# Tuning an antibody against an arginine-rich helix of an AlpA regulator

An arginine near the end of a short helix, followed by a pair of aspartates, marks the site in this study. The target was an AlpA family transcriptional regulator from Bradyrhizobium, possibly a single domain of it, and the binder was an antibody Fv. Structures and outcomes alike came from computer prediction, and nothing was measured in a laboratory.

Target sequence: MSEVLYLKSAQVRARYGGASDMWIVRRMRDDGFPEPVYFGAQRFWRERDLVTWEKQQIKSPKERPARDMRRVRAAKKVVRA

Starting antibody: VH: EVQLQQSGAELVKPGASVKLSCTASGFTFTSPLMHWVKQRPEKGLEWIGRINLNNGETKYDPKFQDKATITADTSSNTAYLQLSSLTSEDTAVYYCAGPYRSGFKYWGQGTTLTVSS VL: DIQMTQSPASLSASVGETVTITCRASGNINDDLAWYQQKQGKSPQLLVYNADNLADGVPSRFSGSGSGTQYSLKINSLQPEDFGSYYCQHVSPYGVTFGGGTKLEIK

Co-folded model of the target and the binder:
């Protein structure tokens, strides 16, 4: 009997190397990342939906991600001091 | 290289319906999302809605929910925009577009729809 | 619902001048903003994404800046081929909003 596993936002972020909540939002915006289900007020993702999405990402050739200038701007601010 | 190829120009009468198409080709499409955008003559860009080509899920701008129906054929990487009860306000160029970061990098060539008696 | 207010609606400038177009969002959009150029009869073309990243092939005289709710597109040393319309855009998982556009005319 297969177990249905639901993950909270923190577990989803940890699954993807400590990604931010904004990373999840942007994956839904751009890459068809699964939308959460709500049990009460809290967001959950079914692990099997994440696995399905991961397989789709792995199969598809992708453009190399553009450098994120928000990180570059933050780094420049630190160095400026 | 992503290419979005749209169907040809349409001339239709008021009250009719029309179905426009957009096919992604030239490689594996990097995002399953396909957006539709309207541009009336000398007007700005208006978002109509989008579809997830993998699962058929749609979202619409509220002002188009009763005008537009977006569908897809995943086997051919084609999205469709159906517009119903056509009026002169539906005369526009319609674009399909694919997302890239915070914007749309991939655009179809546009389909001109003219609604005229 | 994020609203995008773009200004000015039209702008005239001479070749060699520097111009700035602005967009204001009704709430924080976390740098999730793009700029487009559209020449007459053509599809929009992406100039800037993530507020300040130049898309591939875009001349370095174009630059994007801003954060939070205030964003700008700057075109240094205007060229004849820069004539056309410009739009800002915010995309979210729930919807897409374009600015009203700026028509840039070369004197």
């Amino acid at each position: 009997m297969s177990e249905v596993l639901y993950l909270k936002s923190a577990q989803v972020r940890a699954r993807y190397g400590g990604a931010s909540d904004m990373w999840i939002v942007r994956r839904m915006r751009d890459d068809g990342f699964p939308e959460p289900v709500y049990f009460g007020a809290q967001r959950f993702w079914r692990e099997r939906d994440l696995v399905t999405w991961e397989k789709q990402q792995i199969k598809s050739p992708k453009e190399r991600p553009a450098r994120d200038m928000r990180r570059v701007r933050a780094a420049k601010k630190v160095v400026r001091a | 290289e992503v290419q979005l190829q749209q169907s040809g120009a349409e001339l239709v009468k008021p009250g009719a319906s029309v179905k426009l198409s957009c096919t992604a080709s030239g490689f594996t499409f990097t995002s399953p999302l396909m957006h539709w955008v309207k541009q009336r003559p000398e007007k700005g860009l208006e978002w109509i809605g989008r579809i997830n080509l993998n699962n058929g899920e749609t979202k619409y701008d509220p002002k188009f929910q009763d005008k537009a129906t977006i569908t897809a054929d995943t086997s051919s990487n084609t999205a469709y925009l159906q517009l119903s009860s056509l009026t002169s306000e539906d005369t526009a160029v319609y674009y399909c577009a694919g997302p890239y970061r915070s914007g749309f990098k991939y655009w179809g060539q546009g389909t001109t729809l003219t609604v005229s008696s | 619902d994020i609203q995008m207010t773009q200004s000015p609606a039209s702008l005239s400038a001479s070749v060699g001048e520097t111009v700035t177009i602005t967009c204001r969002a009704s709430g924080n959009i976390n740098d999730d903003l793009a700029w487009y150029q559209q020449k007459q009869g053509k599809s929009p073309q992406l100039l800037v994404y993530n507020a300040d990243n130049l898309a591939d092939g875009v001349p370095s005289r174009f630059s994007g800046s801003g954060s939070g709710t205030q964003y700008s597109l700057k075109i240094n040393s205007l060229q004849p081929e820069d004539f056309g319309s410009y739009y800002c855009q915010h995309v979210s998982p729930y919807g897409v909003t374009f600015g009203g556009g700026t028509k840039l005319e070369i004197k």

Antibody residues carry the label HC (heavy chain) or LC (light chain), and unlabelled residues belong to the target. Numbering runs sequentially along each chain and follows no antibody scheme.

At the start, LC Asp32 formed salt bridges with Arg26, Arg29 and Arg70, while CDR-L3 lay against Val25, Met28 and Arg29. The HC met Asp30 and Asp31, and HC Arg50 and HC Lys59 paired with Glu35. Each step below was built on the running best and compared with it.

## Step 1: HC 57

The first mutation was HC glutamate 57 to histidine, in CDR-H2. The glutamate had sat close to the like charge of Glu35.

The calculation favored the variant, which became the running best. The histidine made no lasting contact, so the gain probably came from relieving repulsion.

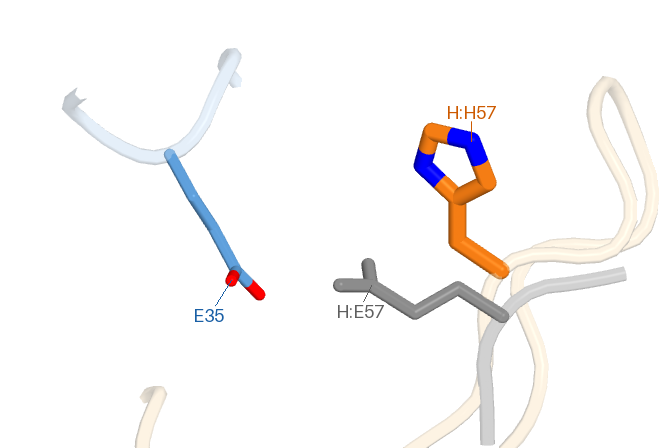
HC glutamate 57 to histidine beside Glu35, with the old side chain gray, the new one orange and the target blue. Throughout, dashed lines are the polar contacts of just the one model drawn; the text counts only contacts that most of the models share.

## Step 2: HC 28 and 52

HC threonine 28 to serine was paired with HC asparagine 52 to glutamate. The old residues had only grazed Pro61 and Gly32, respectively.

This was a far poorer predicted binder and was discarded. The model found no reliable placement for it. Another acid in CDR-H2 may have revived the repulsion with Glu35, though neither mutation was tested alone.

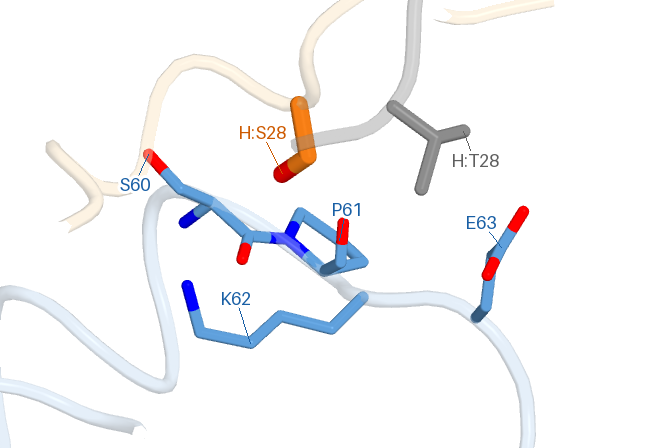
HC threonine 28 to serine, overlaid on the earlier pose, with Ser60, Pro61, Lys62 and Glu63.

## Step 3: LC 49 and 93

LC tyrosine 49 to phenylalanine altered a framework residue with no steady contact. With it came LC proline 93 to phenylalanine, where the CDR-L3 proline had rested against Val25, Met28 and Arg29.

The pair was predicted to strengthen binding, and both were kept. LC Phe49 stayed clear of the target, while LC Phe93 spanned Met28, Arg29 and Glu35. HC Leu33 also settled against Arg29. The broad ring was the likelier contributor, apparently outweighing the loss of the HC salt bridges to Glu35.

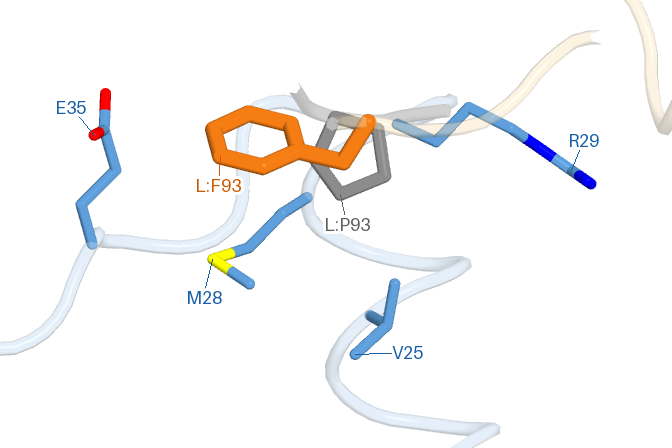
LC proline 93 to phenylalanine, with Val25, Met28, Arg29 and Glu35.

## Step 4: HC 57 and LC 52

Next came HC histidine 57 to asparagine and LC aspartate 52 to threonine. By now the histidine was hydrogen-bonded to Glu35, and the CDR-L2 aspartate had a salt bridge with Arg73.

A better predicted binder resulted and took over as the running best. The antibody shifted, HC Asn57 kept the hydrogen bond while nestling against Glu35, and HC Asn52 bonded to Glu35 too. LC Thr52 had no regular partner. Neutral amides may suit that carboxylate, but the credit could not be divided between the mutations.

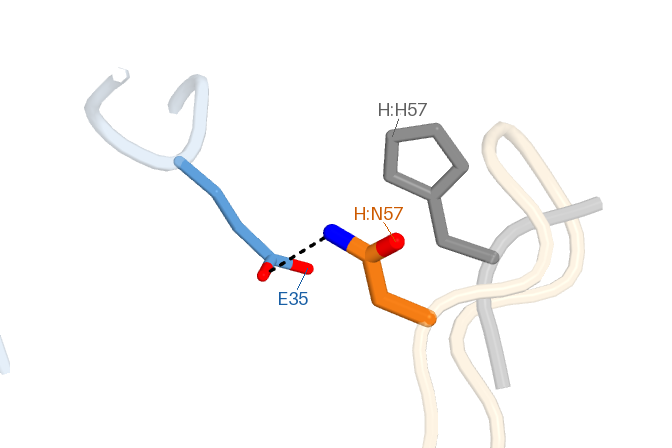
HC histidine 57 to asparagine, with Glu35.

## Step 5: LC 93

LC phenylalanine 93 to valine replaced the ring lying across Met28, Arg29 and Glu35.

The calculation strongly disfavored it, and the phenylalanine stayed. Valine reached only Val25 and Met28, and the pose moved. The original salt bridges to Glu35 returned without rescuing the design, which suggested that the ring's coverage mattered more.

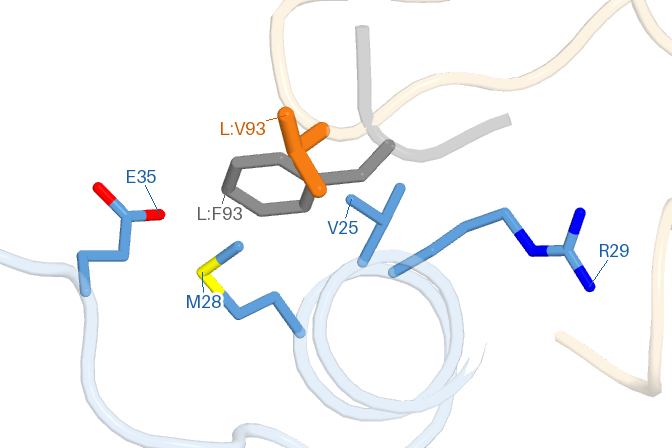
LC phenylalanine 93 to valine, with Val25, Met28, Arg29 and Glu35.

## Step 6: HC 27 and 102

This step combined HC phenylalanine 27 to leucine with HC serine 102 to arginine. The phenylalanine had no stable contact, and the CDR-H3 serine just brushed Arg29.

Predicted binding weakened sharply, so both were dropped. No dependable complex emerged. A long, positive side chain beside Arg29 could bring crowding and repulsion, although the leucine might also have unsettled CDR-H1.

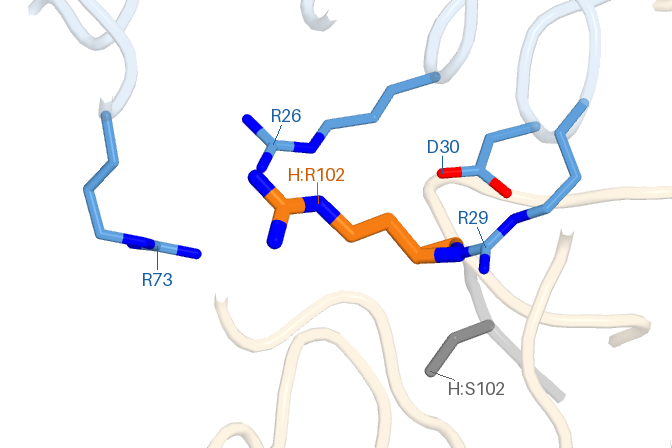
HC serine 102 to arginine, with Arg26, Arg29, Asp30 and Arg73.

## Step 7: HC 30 and LC 32

HC threonine 30 to serine accompanied LC aspartate 32 to glutamate. The threonine had leaned on Lys62, and the CDR-L1 aspartate bridged Arg26 and Arg29.

The variant was a poorer predicted binder and was set aside. In a shifted pose, the serine merely skimmed Ser60 and the glutamate held only Arg29. Either loss could have been responsible.

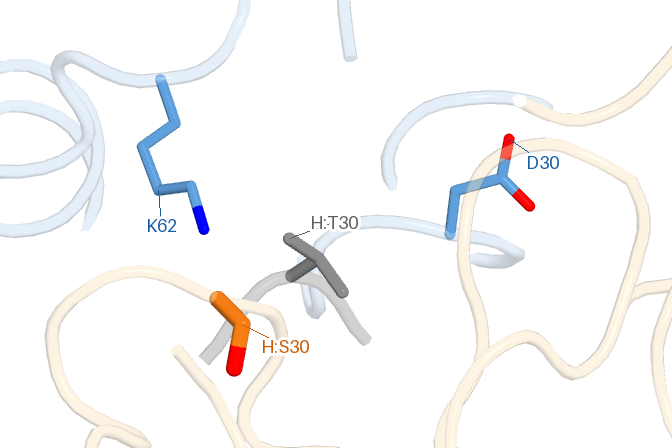
HC threonine 30 to serine, with Asp30 and Lys62.

## Step 8: HC 99

In CDR-H3, HC proline 99 to tyrosine enlarged a residue that had scarcely touched Arg29.

Predicted binding was essentially unchanged, and the running best stood. The tyrosine pressed against Arg29 and Asp30 and hydrogen-bonded to both. However, the antibody moved, and HC Arg101 and LC Val91 lost contacts with Arg29. The gains and losses seem to have cancelled.

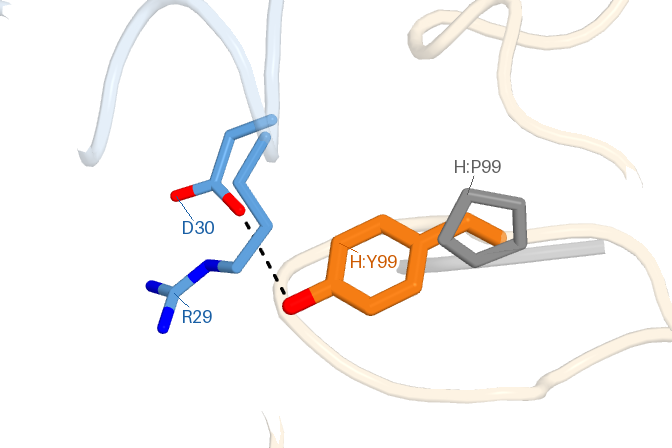
HC proline 99 to tyrosine, with the old binder overlaid on the new pose beside Arg29 and Asp30.

## Step 9: HC 102

HC serine 102 to glycine removed the side chain at the edge of Arg29.

This mutation was favored by the calculation and carried forward. The glycine's backbone hydrogen-bonded to Asp30. As the pose adjusted, HC Thr30 formed a main-chain bond with Gly32, while HC Arg101 released Arg29. Glycine's small size and flexibility probably let the loop approach Asp30.

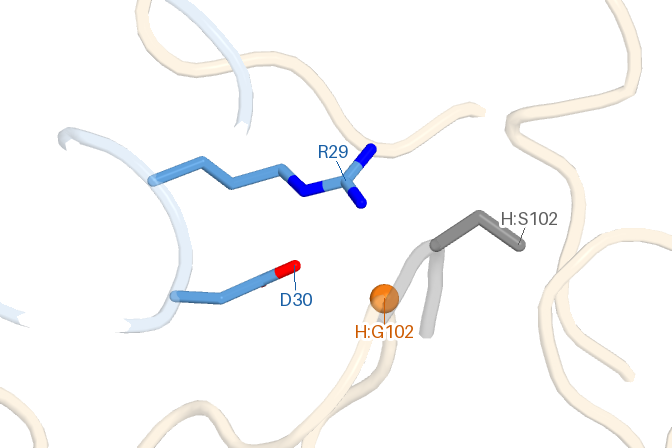
HC serine 102 to glycine, with Arg29 and Asp30.

## Step 10: HC 100 and LC 93

HC tyrosine 100 to proline was made with LC phenylalanine 93 to glutamine. The tyrosine had lain against Lys62, and the phenylalanine against Met28, Arg29 and Glu35.

The result was a much poorer predicted binder, and neither mutation was retained. The proline met Asp30 in a displaced pose, while the glutamine touched only Val25 and Met28. That echoed the valine of step 5, though proline may also have distorted CDR-H3.

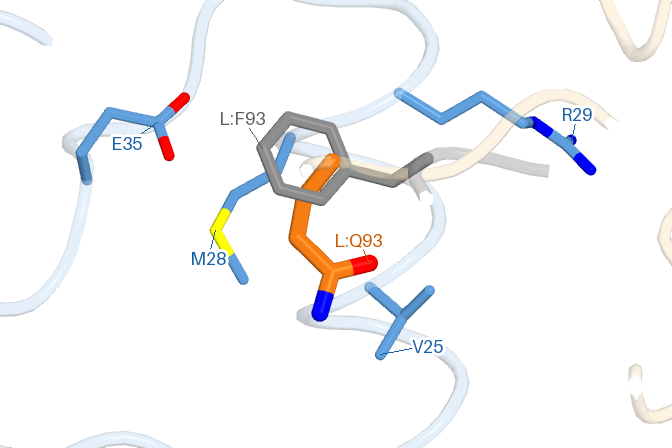
LC phenylalanine 93 to glutamine, with Val25, Met28, Arg29 and Glu35.

## Step 11: HC 52 and 102

The mutations here were HC asparagine 52 to glycine and HC glycine 102 to leucine. The old residues had hydrogen-bonded to Glu35 and, through the backbone, to Asp30, respectively.

The pair was heavily disfavored by the calculation and abandoned. The modelled placement was too uncertain to read contacts from. Leucine may have been too bulky for the close approach to Asp30, and losing the amide could have added to the cost.

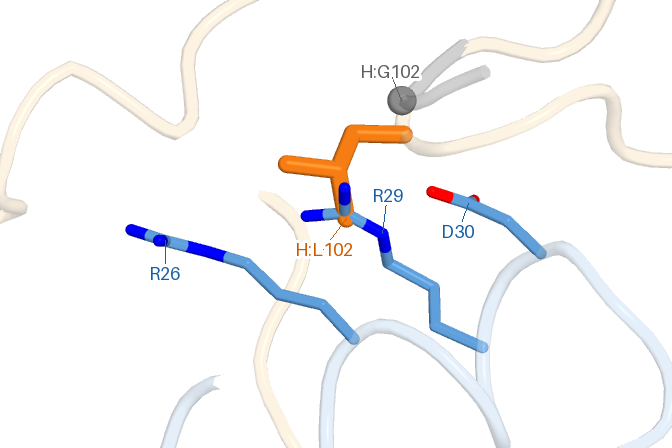
HC glycine 102 to leucine, overlaid on the earlier pose, with Arg26, Arg29 and Asp30.

## Step 12: HC 52 and 57

HC asparagine 52 to arginine and HC asparagine 57 to serine replaced amides that both bonded to Glu35.

Together they were predicted to weaken binding, leaving the running best in place. Yet the arginine formed a salt bridge with Glu35, lay against Gly32 and bonded to the backbone of Phe33, and the serine still bonded to Glu35. These contacts did not explain the decline.

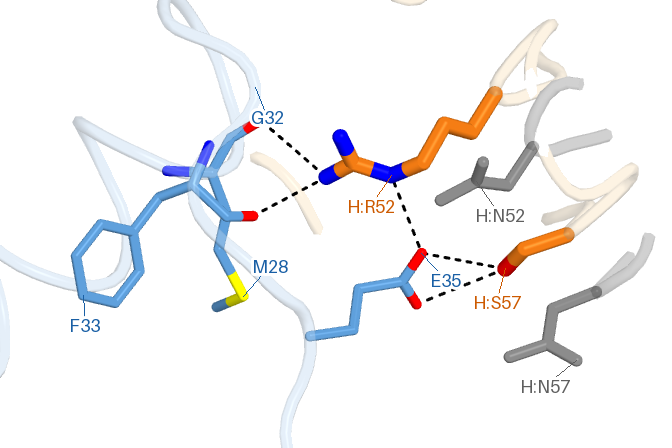
HC asparagine 52 to arginine and HC asparagine 57 to serine, with Met28, Gly32, Phe33 and Glu35.

## Step 13: HC 102 and LC 93

HC glycine 102 to serine and LC phenylalanine 93 to proline restored starting residues. The glycine had bonded to Asp30, and the ring had covered Met28, Arg29 and Glu35.

The calculation disfavored this by a wide margin, so it went no further. The serine lost the Asp30 bond, and the proline returned to Val25, Met28 and Arg29 without reaching Glu35. The result agreed with steps 3 and 9.

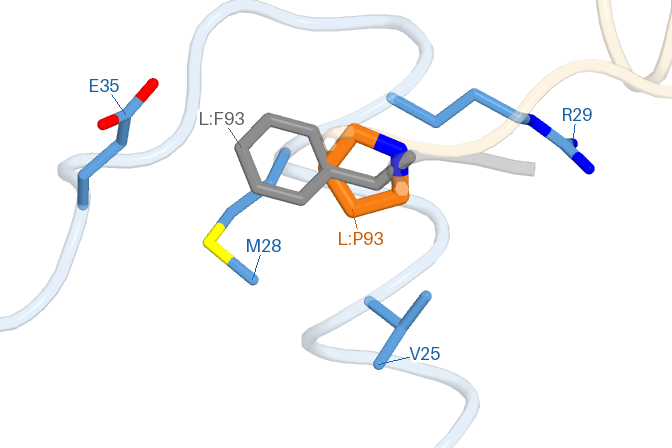
LC phenylalanine 93 to proline, with Val25, Met28, Arg29 and Glu35.

## Step 14: LC 91 and 93

LC valine 91 to tryptophan joined LC phenylalanine 93 to isoleucine. The valine had touched Arg29 and bonded to it through its backbone, next to the ring spanning Met28, Arg29 and Glu35.

Binding was predicted to weaken greatly, and the pair was rejected. The tryptophan contacted Arg29 and Asp30 but lacked the backbone bond, and the isoleucine met only Met28. Given step 5, losing the phenylalanine might alone account for the drop.

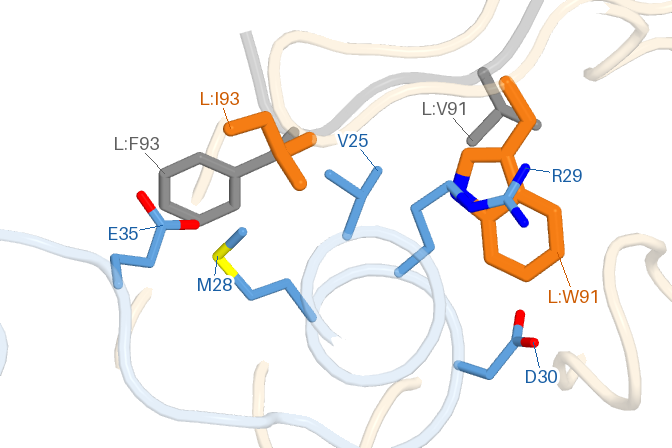
LC phenylalanine 93 to isoleucine and LC valine 91 to tryptophan, with Val25, Met28, Arg29, Asp30 and Glu35.

## Step 15: LC 32

LC aspartate 32 to proline replaced the acid paired with Arg26 and Arg29.

This single mutation gave a far poorer predicted binder, and the aspartate remained. The model could not position the antibody with any certainty. Proline removed the countercharge for the arginines and may also have bent CDR-L1.

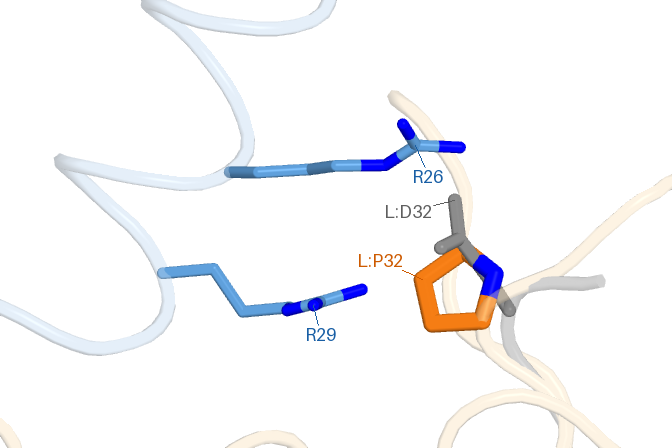
LC aspartate 32 to proline, overlaid on the earlier pose, with Arg26 and Arg29.

## Step 16: LC 50 and 91

LC asparagine 50 to valine came with LC valine 91 to phenylalanine. The asparagine had lightly touched Arg29, which LC Val91 held by side-chain contact and a backbone hydrogen bond.

The calculation favored the pair, making it the new running best. LC Phe91 preserved both interactions, while LC Val50 only grazed Arg26. The pose shifted, bringing HC Pro99 against Asp30 and costing HC Asn52 and HC Asn55 their bonds to Glu35. An aromatic face suits arginine's flat, charged tip, which may explain the gain, but the phenylalanine was never tested alone.

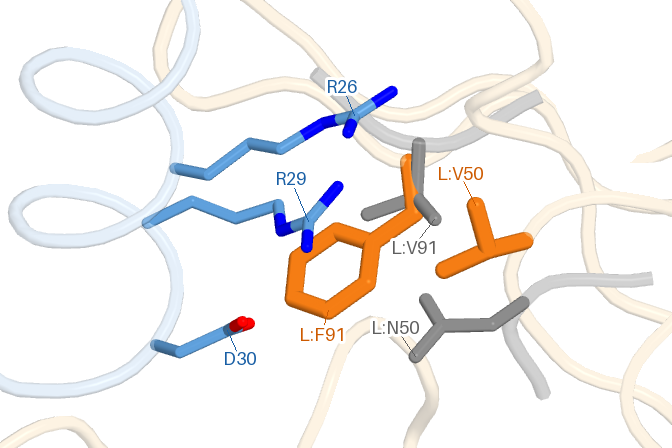
LC valine 91 to phenylalanine and LC asparagine 50 to valine, with Arg26, Arg29 and Asp30.

## Step 17: HC 54 and LC 32

HC asparagine 54 to lysine was combined with LC aspartate 32 to glutamate. The asparagine had been in marginal contact with Gln56, and the aspartate still bridged Arg26 and Arg29.

Predicted binding weakened, and neither mutation was adopted. The lysine found no consistent partner, and the glutamate kept the salt bridges, so the contacts offered little explanation. Together with step 7, this hinted that the shorter acid fitted better, though both tests included a second mutation.

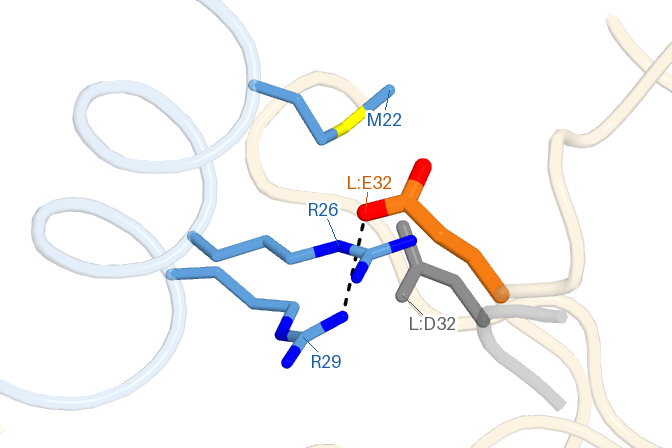
LC aspartate 32 to glutamate, with Met22, Arg26 and Arg29.

## The best design

The variant from step 16 was the overall best, and a far better predicted binder than the starting antibody, with a confidently modelled interface. It carried HC Asn57 and HC Gly102, along with LC Phe49, LC Val50, LC Thr52, LC Phe91 and LC Phe93.

Final antibody: VH: EVQLQQSGAELVKPGASVKLSCTASGFTFTSPLMHWVKQRPEKGLEWIGRINLNNGNTKYDPKFQDKATITADTSSNTAYLQLSSLTSEDTAVYYCAGPYRGGFKYWGQGTTLTVSS VL: DIQMTQSPASLSASVGETVTITCRASGNINDDLAWYQQKQGKSPQLLVFVATNLADGVPSRFSGSGSGTQYSLKINSLQPEDFGSYYCQHFSFYGVTFGGGTKLEIK

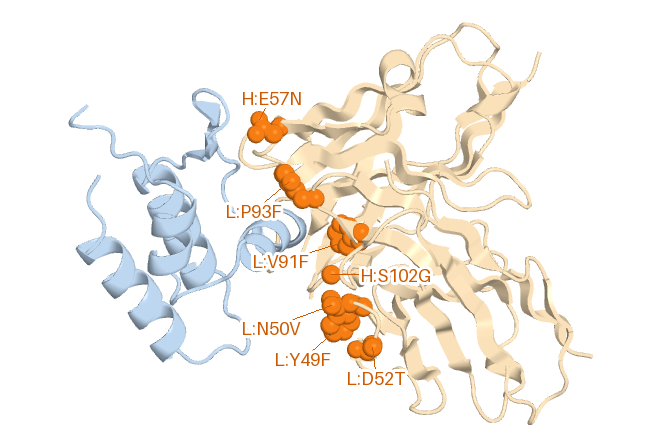
The whole final complex, with the target pale blue, the binder pale orange and side chains that differ from the start as orange spheres.

## What this target wants from a binder

The predictions favored surrounding Arg29 with an acid and broad nonpolar side chains. LC Asp32 paired with it and with Arg26, while LC Phe91, LC Phe93 and HC Leu33 lay against it. Support was clearest for LC Phe93, which also covered Met28 and Glu35. LC Asn30 and LC Tyr94 extended the interface along the helix to Met22 and Val25.

At Asp30, the calculation favored a close backbone approach from HC Gly102, with HC Ser31 and HC Pro99 alongside. At Glu35, it favored a neutral hydrogen-bond donor such as HC Asn57.

The predictions argued against an acid facing Glu35, a smaller or non-aromatic residue at LC 93 and proline at LC 32. Glutamate at LC 32 and bulky residues at HC 102 also fared poorly, though only in paired mutations. Extra contacts were no guarantee of better predicted binding, as HC Tyr99 and the variant carrying HC Arg52 showed.